The target is the plastid lipid-associated protein/fibrillin conserved domain-containing protein from Oscillatoriophycideae.

Target sequence: MNNILNQASQGVTKNLSSKPTPDKVVEALLLAEKNNRQKQQSYQYQQLIGKWRLCFITGTQKTRQKAGVILGAGKYIPPFVKIYLTYSEANIGVNNTVNLAGINLTLTGPVKFLSPKNILAFDFTRINLGLFNKNIYQSYLGKGQEKEMKFQQERVAKQAFFSYFLITEEILAARGREGGLALWGKE

Starting minibinder sequence: LSDNIKAIIAIKYVGAAEVTRFLGDKENADLLFKKAQDFFAAAPKATKKLKDFYHYPSDMYKQLFLAIN

Predicted structure:
Amino acid sequence: MNNILNQASQGVTKNLSSKPTPDKVVEALLLAEKNNRQKQQSYQYQQLIGKWRLCFITGTQKTRQKAGVILGAGKYIPPFVKIYLTYSEANIGVNNTVNLAGINLTLTGPVKFLSPKNILAFDFTRINLGLFNKNIYQSYLGKGQEKEMKFQQERVAKQAFFSYFLITEEILAARGREGGLALWGKE
Amino acid sequence: LSDNIKAIIAIKYVGAAEVTRFLGDKENADLLFKKAQDFFAAAPKATKKLKDFYHYPSDMYKQLFLAIN
């Protein structure tokens, strides 16, 4: 089952013409989630540290109803869309690197990982604008300063979170707070 | 900042809003989309030129271009 998810992620990160069908990827994600629930595998945050590319998503009921897609339908992220999720010692970062004039916009913020349930809570509290790998602007996003100060004491039920059910050296698979599934590949 | 750079920054804000909404953070997605609208409004000629060349597959991006017209 991990072979299908590895093939799916490599198909995106290496821009291969041959990838598993979306239906097979969804089936593999659901099976991996079921297996994790049965095995109750505990992960450590250290296994998340690194840079991961978004490869495949499913919709949530709310989000996909607007787009006409029901939970369980999924799609590959197009190869020209490069969305990265970066975990470091105490921080999460996300960016979308559309190649426009060397301009990059990165969201960052605090993270906490709850083992053994493997729940990662996070908040994007800062925005960083870069030009040719130089950070030229940084600011709090909305009430980000207040959110950073309260983040560690805040309950996960009030935060954005992922429920991770598969963490390997090559891939991440998680279910988001709103019920969508996501597959990430190691860069 | 030149108008072309403002329009490109606006497109980056739309992308960030889309990703943030996908990750389940509606509040920050709305804030980022508002910033995109502000940058597009500050560069209307550059925004119009980019409309015909940009093929970003996003409902939020389509809504932004429709709102500008």
């Amino acid at each position: 089952m991990n072979n299908i998810l590895n093939q799916a992620s490599q198909g995106v990160t290496k821009n291969l013409s041959s990838k598993p069908t979306p239906d097979k990827v969804v089936e593999a994600l659901l099976l991996a989630e079921k297996n994790n629930r049965q095995k109750q595998q505990s992960y450590q945050y250290q296994q998340l540290i690194g840079k991961w590319r978004l490869c495949f998503i499913t919709g949530t009921q709310k989000t996909r109803q607007k787009a006409g897609v029901i939970l369980g339908a999924g799609k590959y992220i197009p190869p020209f869309v490069k969305i990265y999720l970066t975990y470091s010692e105490a921080n999460i970062g996300v960016n979308n690197t559309v190649n426009l004039a060397g301009i990059n916009l990165t969201l960052t913020g605090p993270v906490k990982f709850l083992s053994p349930k493997n729940i990662l809570a996070f908040d994007f509290t800062r925005i960083n604008l870069g030009l040719f790998n130089k950070n030229i602007y940084q600011s709090y996003l909305g009430k980000g300063q207040e959110k950073e100060m309260k983040f560690q004491q805040e309950r996960v039920a009030k935060q954005a979170f992922f429920s991770y059910f598969l963490i390997t050296e090559e891939i991440l698979a998680a279910r988001g707070r709103e019920g969508g599934l996501a597959l990430w590949g190691k860069e | 900042l030149s108008d072309n750079i403002k329009a490109i920054i606006a497109i980056k804000y739309v992308g960030a809003a889309e990703v943030t909404r996908f990750l389940g953070d509606k509040e920050n997605a709305d804030l980022l989309f508002k910033k995109a609208q502000d940058f597009f409004a500050a560069a209307p000629k550059a925004t119009k030129k980019l409309k015909d060349f940009y093929h970003y597959p996003s409902d939020m991006y389509k809504q932004l271009f429709l709102a500008i017209n």

All structures and changes in binding described here are computed by a model rather than measured.

## Candidate 1: L32Y

L32Y brings a decline in predicted affinity from the starting design, which remains the running best. Leu32, in binder helix 2, rests against target Leu107 and Leu141. The tyrosine variant cannot be placed reliably on the target, so its contacts are unknown, but a larger ring with a polar hydroxyl may fit poorly against these leucines.

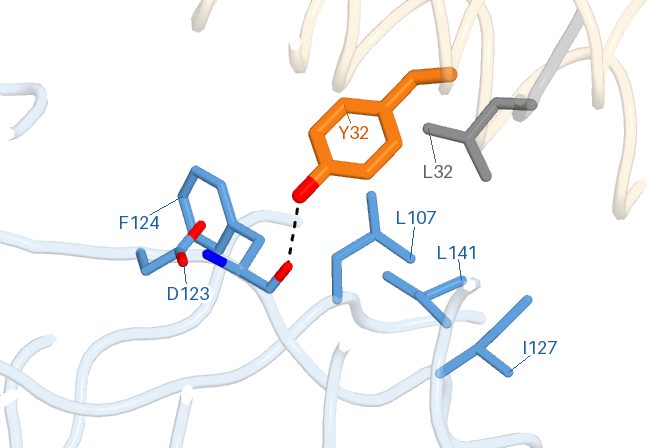
L32Y is shown with the old side chain in gray, the new one in orange and target residues, including Leu107 and Leu141, in blue. The close-ups each come from a single predicted structure, whose polar contacts are dashed; the description keeps to bonds found in a majority of the models.

## Candidate 2: K12L

The complex bearing K12L is predicted to be far tighter than the running best. In binder helix 1, Lys12 hydrogen-bonds to the target backbone at Asn96, Val98 and Ile103 while lying against Val98, Ile103 and Leu105. Leucine gives up those bonds but extends the packing to target Asn99, Leu100 and Asn104. The binder also shifts, bringing its Thr20 onto target Phe124 and its Phe22 onto target Gly176 and Gly180. This largely nonpolar patch probably accommodates an aliphatic side chain more readily than a charge. K12L is carried forward.

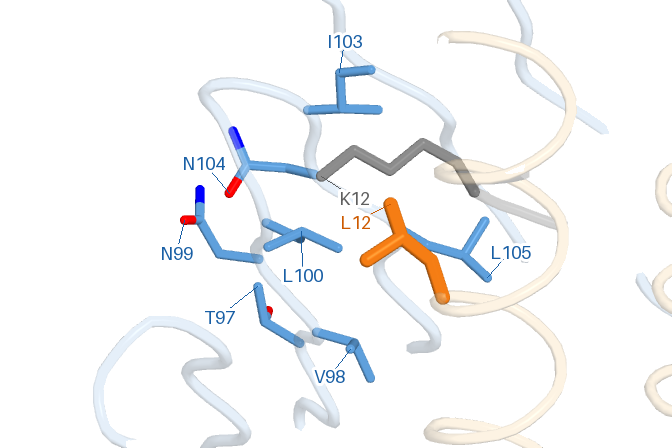
K12L is shown with target Val98, Leu100, Ile103 and Leu105.

## Candidate 3: L12F+G24S+F53Y

With L12F+G24S+F53Y, the modelled interaction is severely undermined, and the mutations are set aside. Binder Leu12 is closely packed, whereas loop residue Gly24 only grazes target Ala160 and Arg177, and Phe53 in binder helix 3 only grazes target Pro78 and Phe80. No dependable arrangement emerges for the variant. Crowding by Phe12 is a plausible cause, although no mutation is isolated.

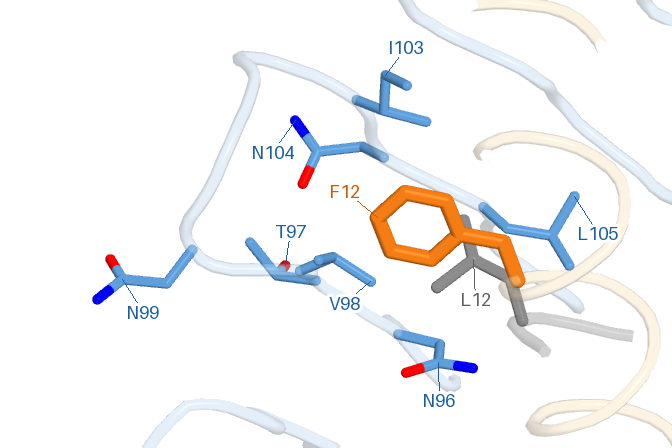
L12F is shown with target Val98, Ile103 and Leu105.

## Candidate 4: L23G

L23G yields a stronger predicted binder and joins the running best. Leu23, at the end of binder helix 1, contacts target Leu85, Phe122, Phe124 and Phe162. Glycine trades this packing for a main-chain hydrogen bond with target Phe161. As the binder resettles, its Val19 meets target Phe124, its Phe22 meets target Phe162, and the salt bridge to target Lys147 passes from binder Glu27 to Asp25. Removing the side chain probably lets the helix approach the target strand more closely.

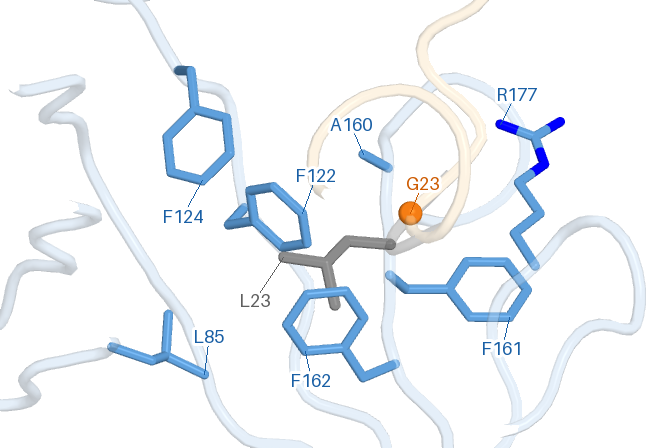
L23G is shown with target Phe122, Phe124, Phe161 and Phe162.

## Candidate 5: I8L+Y56R+Q63F

Against the running best, the computed outcome of I8L+Y56R+Q63F is a wash, and none is retained. Binder Leu8 touches target Leu100 and Ile103 as isoleucine does. In binder helix 3, Arg56 loses the tyrosine's contacts with target Pro78 and Phe80, while Met60 reaches Pro78 and the previously free position 63 brushes target Lys75. These changes may be individually minor or may offset one another.

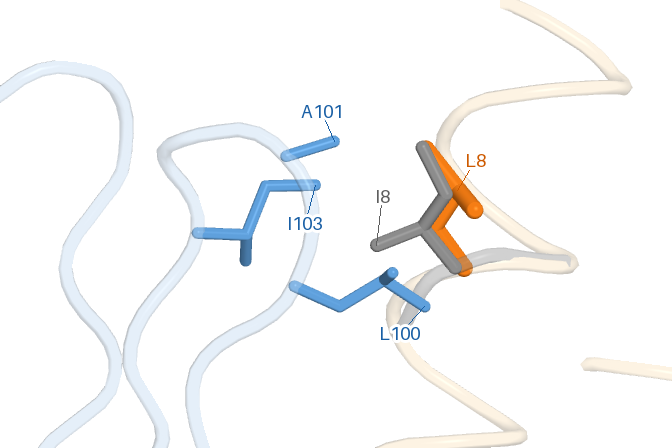
I8L is shown with target Leu100, Ala101 and Ile103.

## Candidate 6: A67G

A67G is probably neutral for predicted binding and is not kept. Neither alanine nor glycine at this binder loop position makes a lasting contact with the target, so the methyl group appears dispensable.

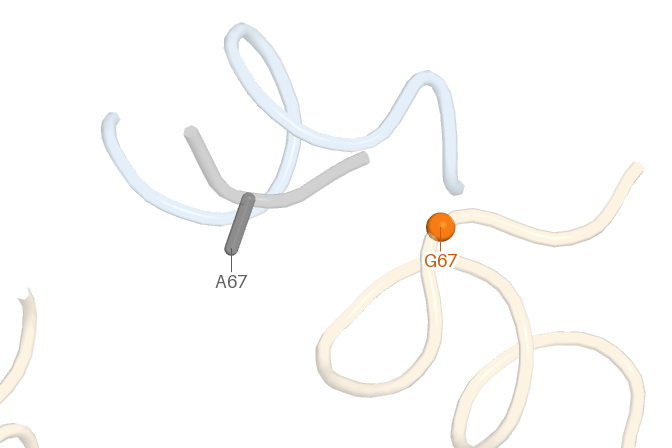
A67G is shown with the old binder laid onto the new pose and no target residue near enough to draw.

## Candidate 7: A16D+F22N+Q63W

Predicted affinity falls steeply with A16D+F22N+Q63W, and the running best stands. In binder helix 1, Ala16 touches target Leu107, while Phe22 nestles among target Ile57, Phe162, Arg175, Gly176, Gly180, Leu181 and Ala182. Binder Gln63 has no stable partner. The variant has no trustworthy placement. A charge beside Leu107 and a polar amide in the ring's pocket could each be costly, but their effects cannot be separated.

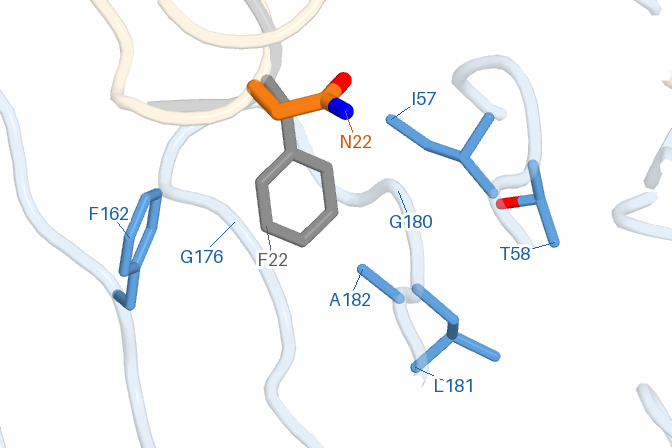
F22N, laid onto the earlier design's pose, is shown with target Ile57, Phe162 and Ala182.

## Candidate 8: Q63S

The complex bearing Q63S is expected to be about as tight as the running best, which is retained. Neither side chain at binder position 63 engages the target consistently. Binder Glu18 loses contact with target Ile57 at no evident cost.

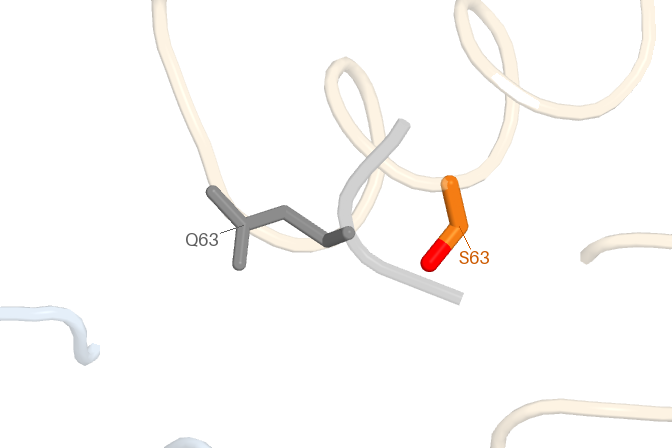
Q63S is shown with the old binder superposed on the new pose and no target residue in range.

## Candidate 9: Y13N

Y13N leaves the modelled interaction undisturbed and is not adopted. Tyr13 in binder helix 1 lies against target Leu105 and Ile127, whereas asparagine reaches only Leu105. The ring's contact with Ile127 therefore seems to contribute little.

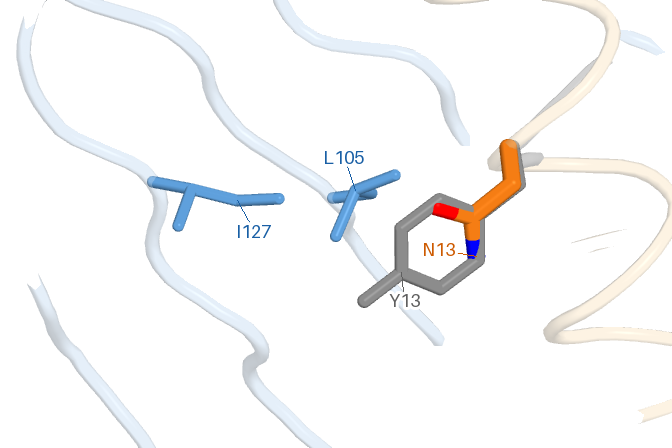
Y13N is shown with target Leu105 and Ile127.

## Candidate 10: A67K

A67K gives an about equally good predicted binder, so the running best is unchanged. Like alanine, lysine in this binder loop finds no regular partner on the target, which probably explains why its charge is tolerated.

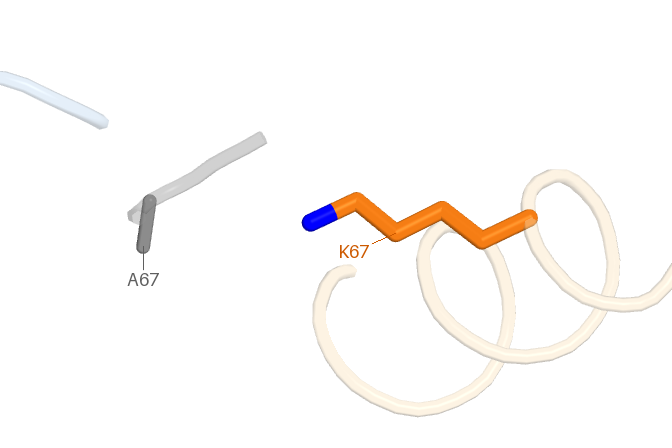
A67K is shown with the old binder laid onto the new pose and no target residue close enough to appear.

## Candidate 11: F22L+Y54W+Y56L

The computed outcome of F22L+Y54W+Y56L is neither gain nor loss, and the set is not carried forward. Binder Leu22 fills less of the pocket than phenylalanine but keeps target Ile57, Phe162, Gly176 and Gly180, along with the main-chain hydrogen bond to Arg177. Binder Trp54 preserves the tyrosine's contact with target Phe80, while Leu56 releases target Pro78 and Phe80. Position 22 appears to accept a nonpolar side chain without a ring, at least in this combination.

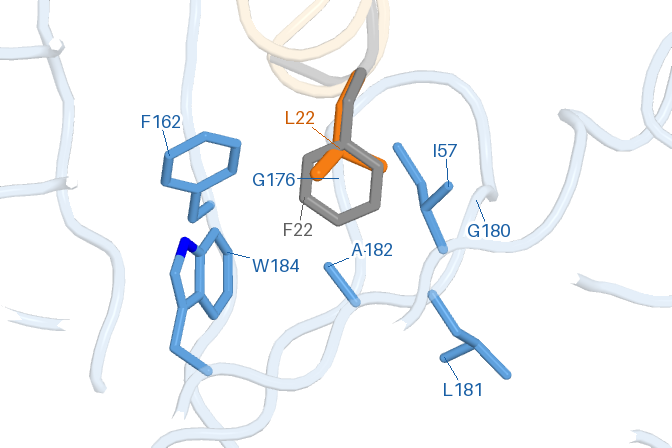
F22L is shown with target Ile57, Phe162, Gly176 and Gly180.

## Candidate 12: Y56E

Y56E shows no real departure from the running best in predicted affinity and is left out. Glutamate abandons the tyrosine's packing against target Pro78 and Phe80, while binder Tyr61 picks up target Ile77. The lost contacts are presumably either minor or compensated.

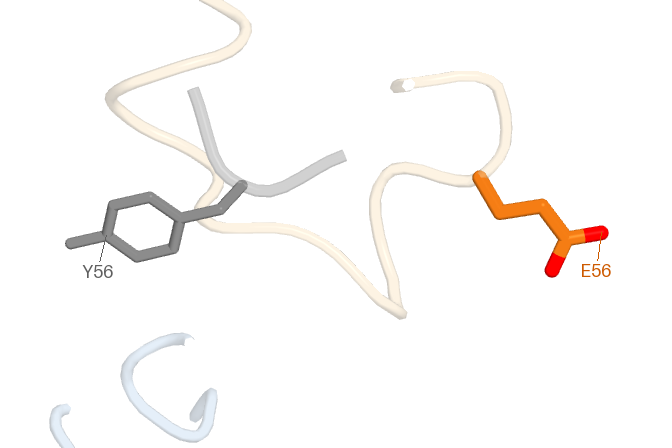
Y56E is shown with the old binder overlaid on the new pose and no target residue within drawing distance.

## Candidate 13: Y13F+F22Y+G23W

The complex bearing Y13F+F22Y+G23W is predicted to be far looser, and the running best stays. Binder Phe13 retains target Leu105 and Ile127. Tyr22 leaves much of its pocket, moving toward target Thr58 and Thr60 and hydrogen-bonding to the backbone of Thr58 and Leu181. Binder Trp23 packs against target Phe122, Phe162, Ala182 and Trp184, but the main-chain bonds to Phe161 and Arg177 disappear.

The displaced binder gains some contacts, including a salt bridge from its Glu27 to target Lys147, and loses others, including that of its Ala16 with target Leu107. Added bulk at positions 22 and 23 probably unseats the helix, though neither mutation is tested alone.

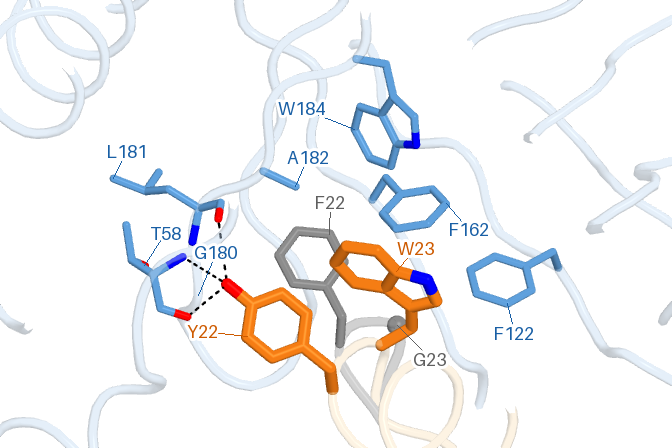
F22Y+G23W is shown with target Thr58, Phe122, Phe162 and Trp184.

## Candidate 14: G23A

With G23A, the predicted interaction is essentially unaffected, and glycine is kept. Binder Ala23 preserves the main-chain bond to target Phe161 and adds contact with Phe122 and Phe162. A methyl group apparently allows the close approach that leucine and tryptophan obstruct.

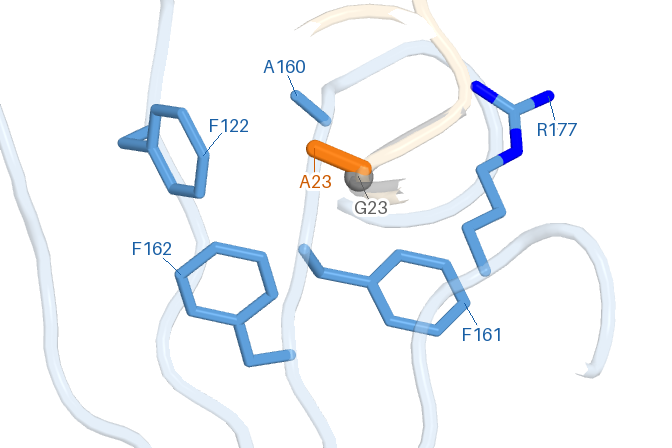
G23A is shown with target Phe122, Phe161 and Phe162.

## Candidate 15: F53Q+Y54W+P57V

F53Q+Y54W+P57V produces a much stronger predicted binder, which becomes the running best. In binder helix 3, positions 53 and 57 previously lack stable contacts, but Gln53 and Val57 both settle against target Phe80 as position 54 leaves it. Binder Ile11, Phe22 and Met60 gain target Val81, Trp184 and Lys75, respectively, while binder Glu18 loses target Ile57. Replacing proline restores a backbone hydrogen-bond donor and may regularize the helix, and valine offers a nonpolar surface to the ring. The gain can nevertheless be assigned only to the combination.

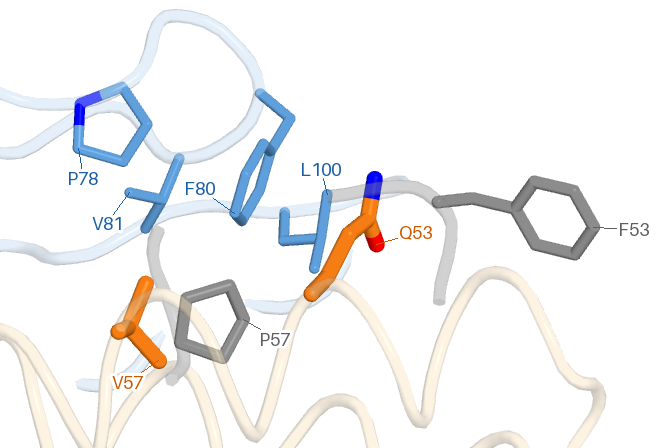
F53Q+P57V is shown with target Pro78, Phe80, Val81 and Leu100.

## Candidate 16: Q53W

Q53W is probably a neutral change in modelled binding and is not retained. Tryptophan keeps glutamine's contact with target Phe80 and also reaches Leu100. The contacts do not explain why this extra packing brings no benefit.

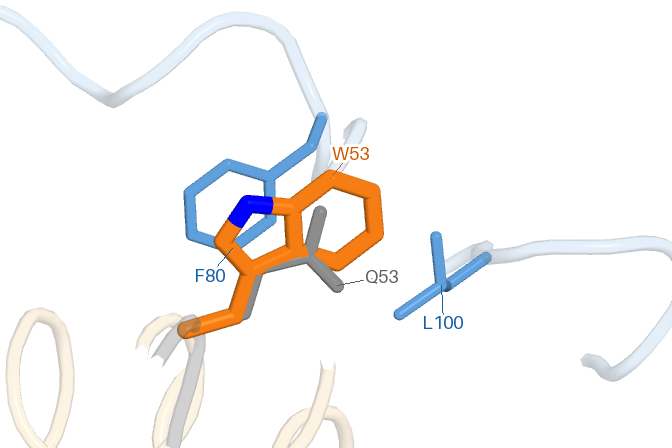
Q53W is shown with target Phe80 and Leu100.

## Candidate 17: Y13F+Q63K+A67G

Predicted affinity with Y13F+Q63K+A67G stays level with the running best, which is kept. Binder Phe13 holds target Leu105 and Ile127 without the hydroxyl. Binder Gln63 skims target Thr63, Leu71 and Lys75, and its replacement puts a like charge near Lys75. Binder Gly67 exchanges alanine's contact with target Lys66 for a glancing one with Thr63. The tolerance of Y13F here further implicates positions 22 and 23 in candidate 13.

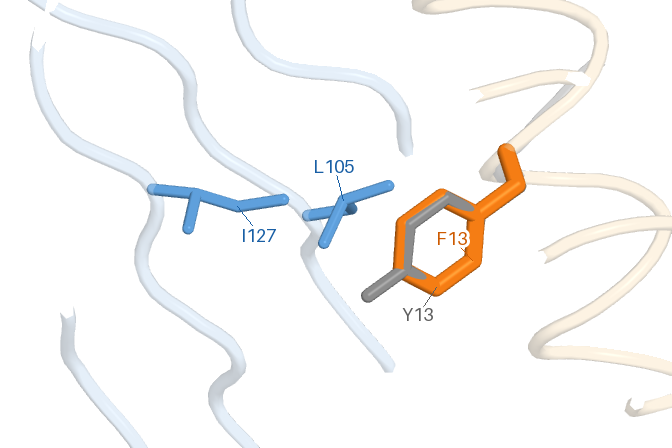
Y13F is shown with target Leu105 and Ile127.

## Candidate 18: G24Y

The complex bearing G24Y is predicted to be about as tight as the running best, and the mutation is not adopted. Binder Gly24 scarcely reaches target Arg177 and Glu178, whereas tyrosine lies against both. Binder Val19 and Phe22 add target Phe162 and Ala174, respectively, and binder Asn28 hydrogen-bonds to the backbone of target Phe124. Why these additions make no clear difference is not evident.

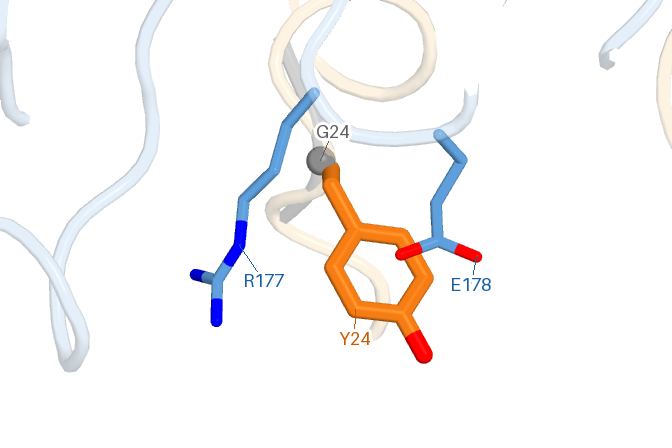
G24Y is shown with target Arg177 and Glu178.

## What the target asks of a binder

The best design overall is candidate 15, which carries K12L+L23G+F53Q+Y54W+P57V. It has a confidently modelled interface and is predicted to bind far better than the start.

Final sequence: LSDNIKAIIAILYVGAAEVTRFGGDKENADLLFKKAQDFFAAAPKATKKLKDQWHYVSDMYKQLFLAIN

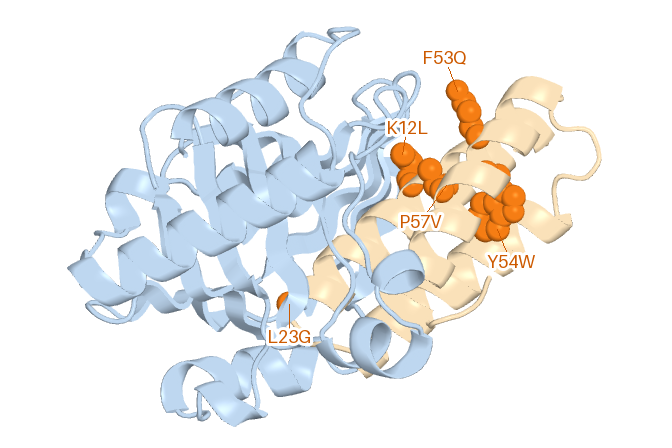
The final complex is shown with the target in pale blue, the binder in pale orange and side chains that differ from the start as orange spheres.

The predictions favor a nonpolar face on binder helix 1, laid along the target's strands. Binder Ile5, Ile8, Ile11 and especially Leu12 cover the patch around target Leu100 and Ile103. Binder Ala16 and, from helix 2, Leu32 meet target Leu107. At the end of helix 1, the preferred pairing is phenylalanine, or possibly leucine, at position 22 with glycine or alanine at 23, allowing main-chain bonds to target Arg177 and Phe161. In helix 3, Gln53, Trp54 and Val57 are favored together, with positions 53 and 57 against target Phe80. Binder positions 13, 24, 56, 63 and 67 tolerate some variation.

The predictions disfavor lysine at binder position 12, leucine at 23 and tyrosine at 32. Phe12, Asp16, Asn22, Tyr22 and Trp23 are also suspect, although each appears only alongside other mutations. Overall, the model favors nonpolar side chains sized to let helix 1 sit close against the target.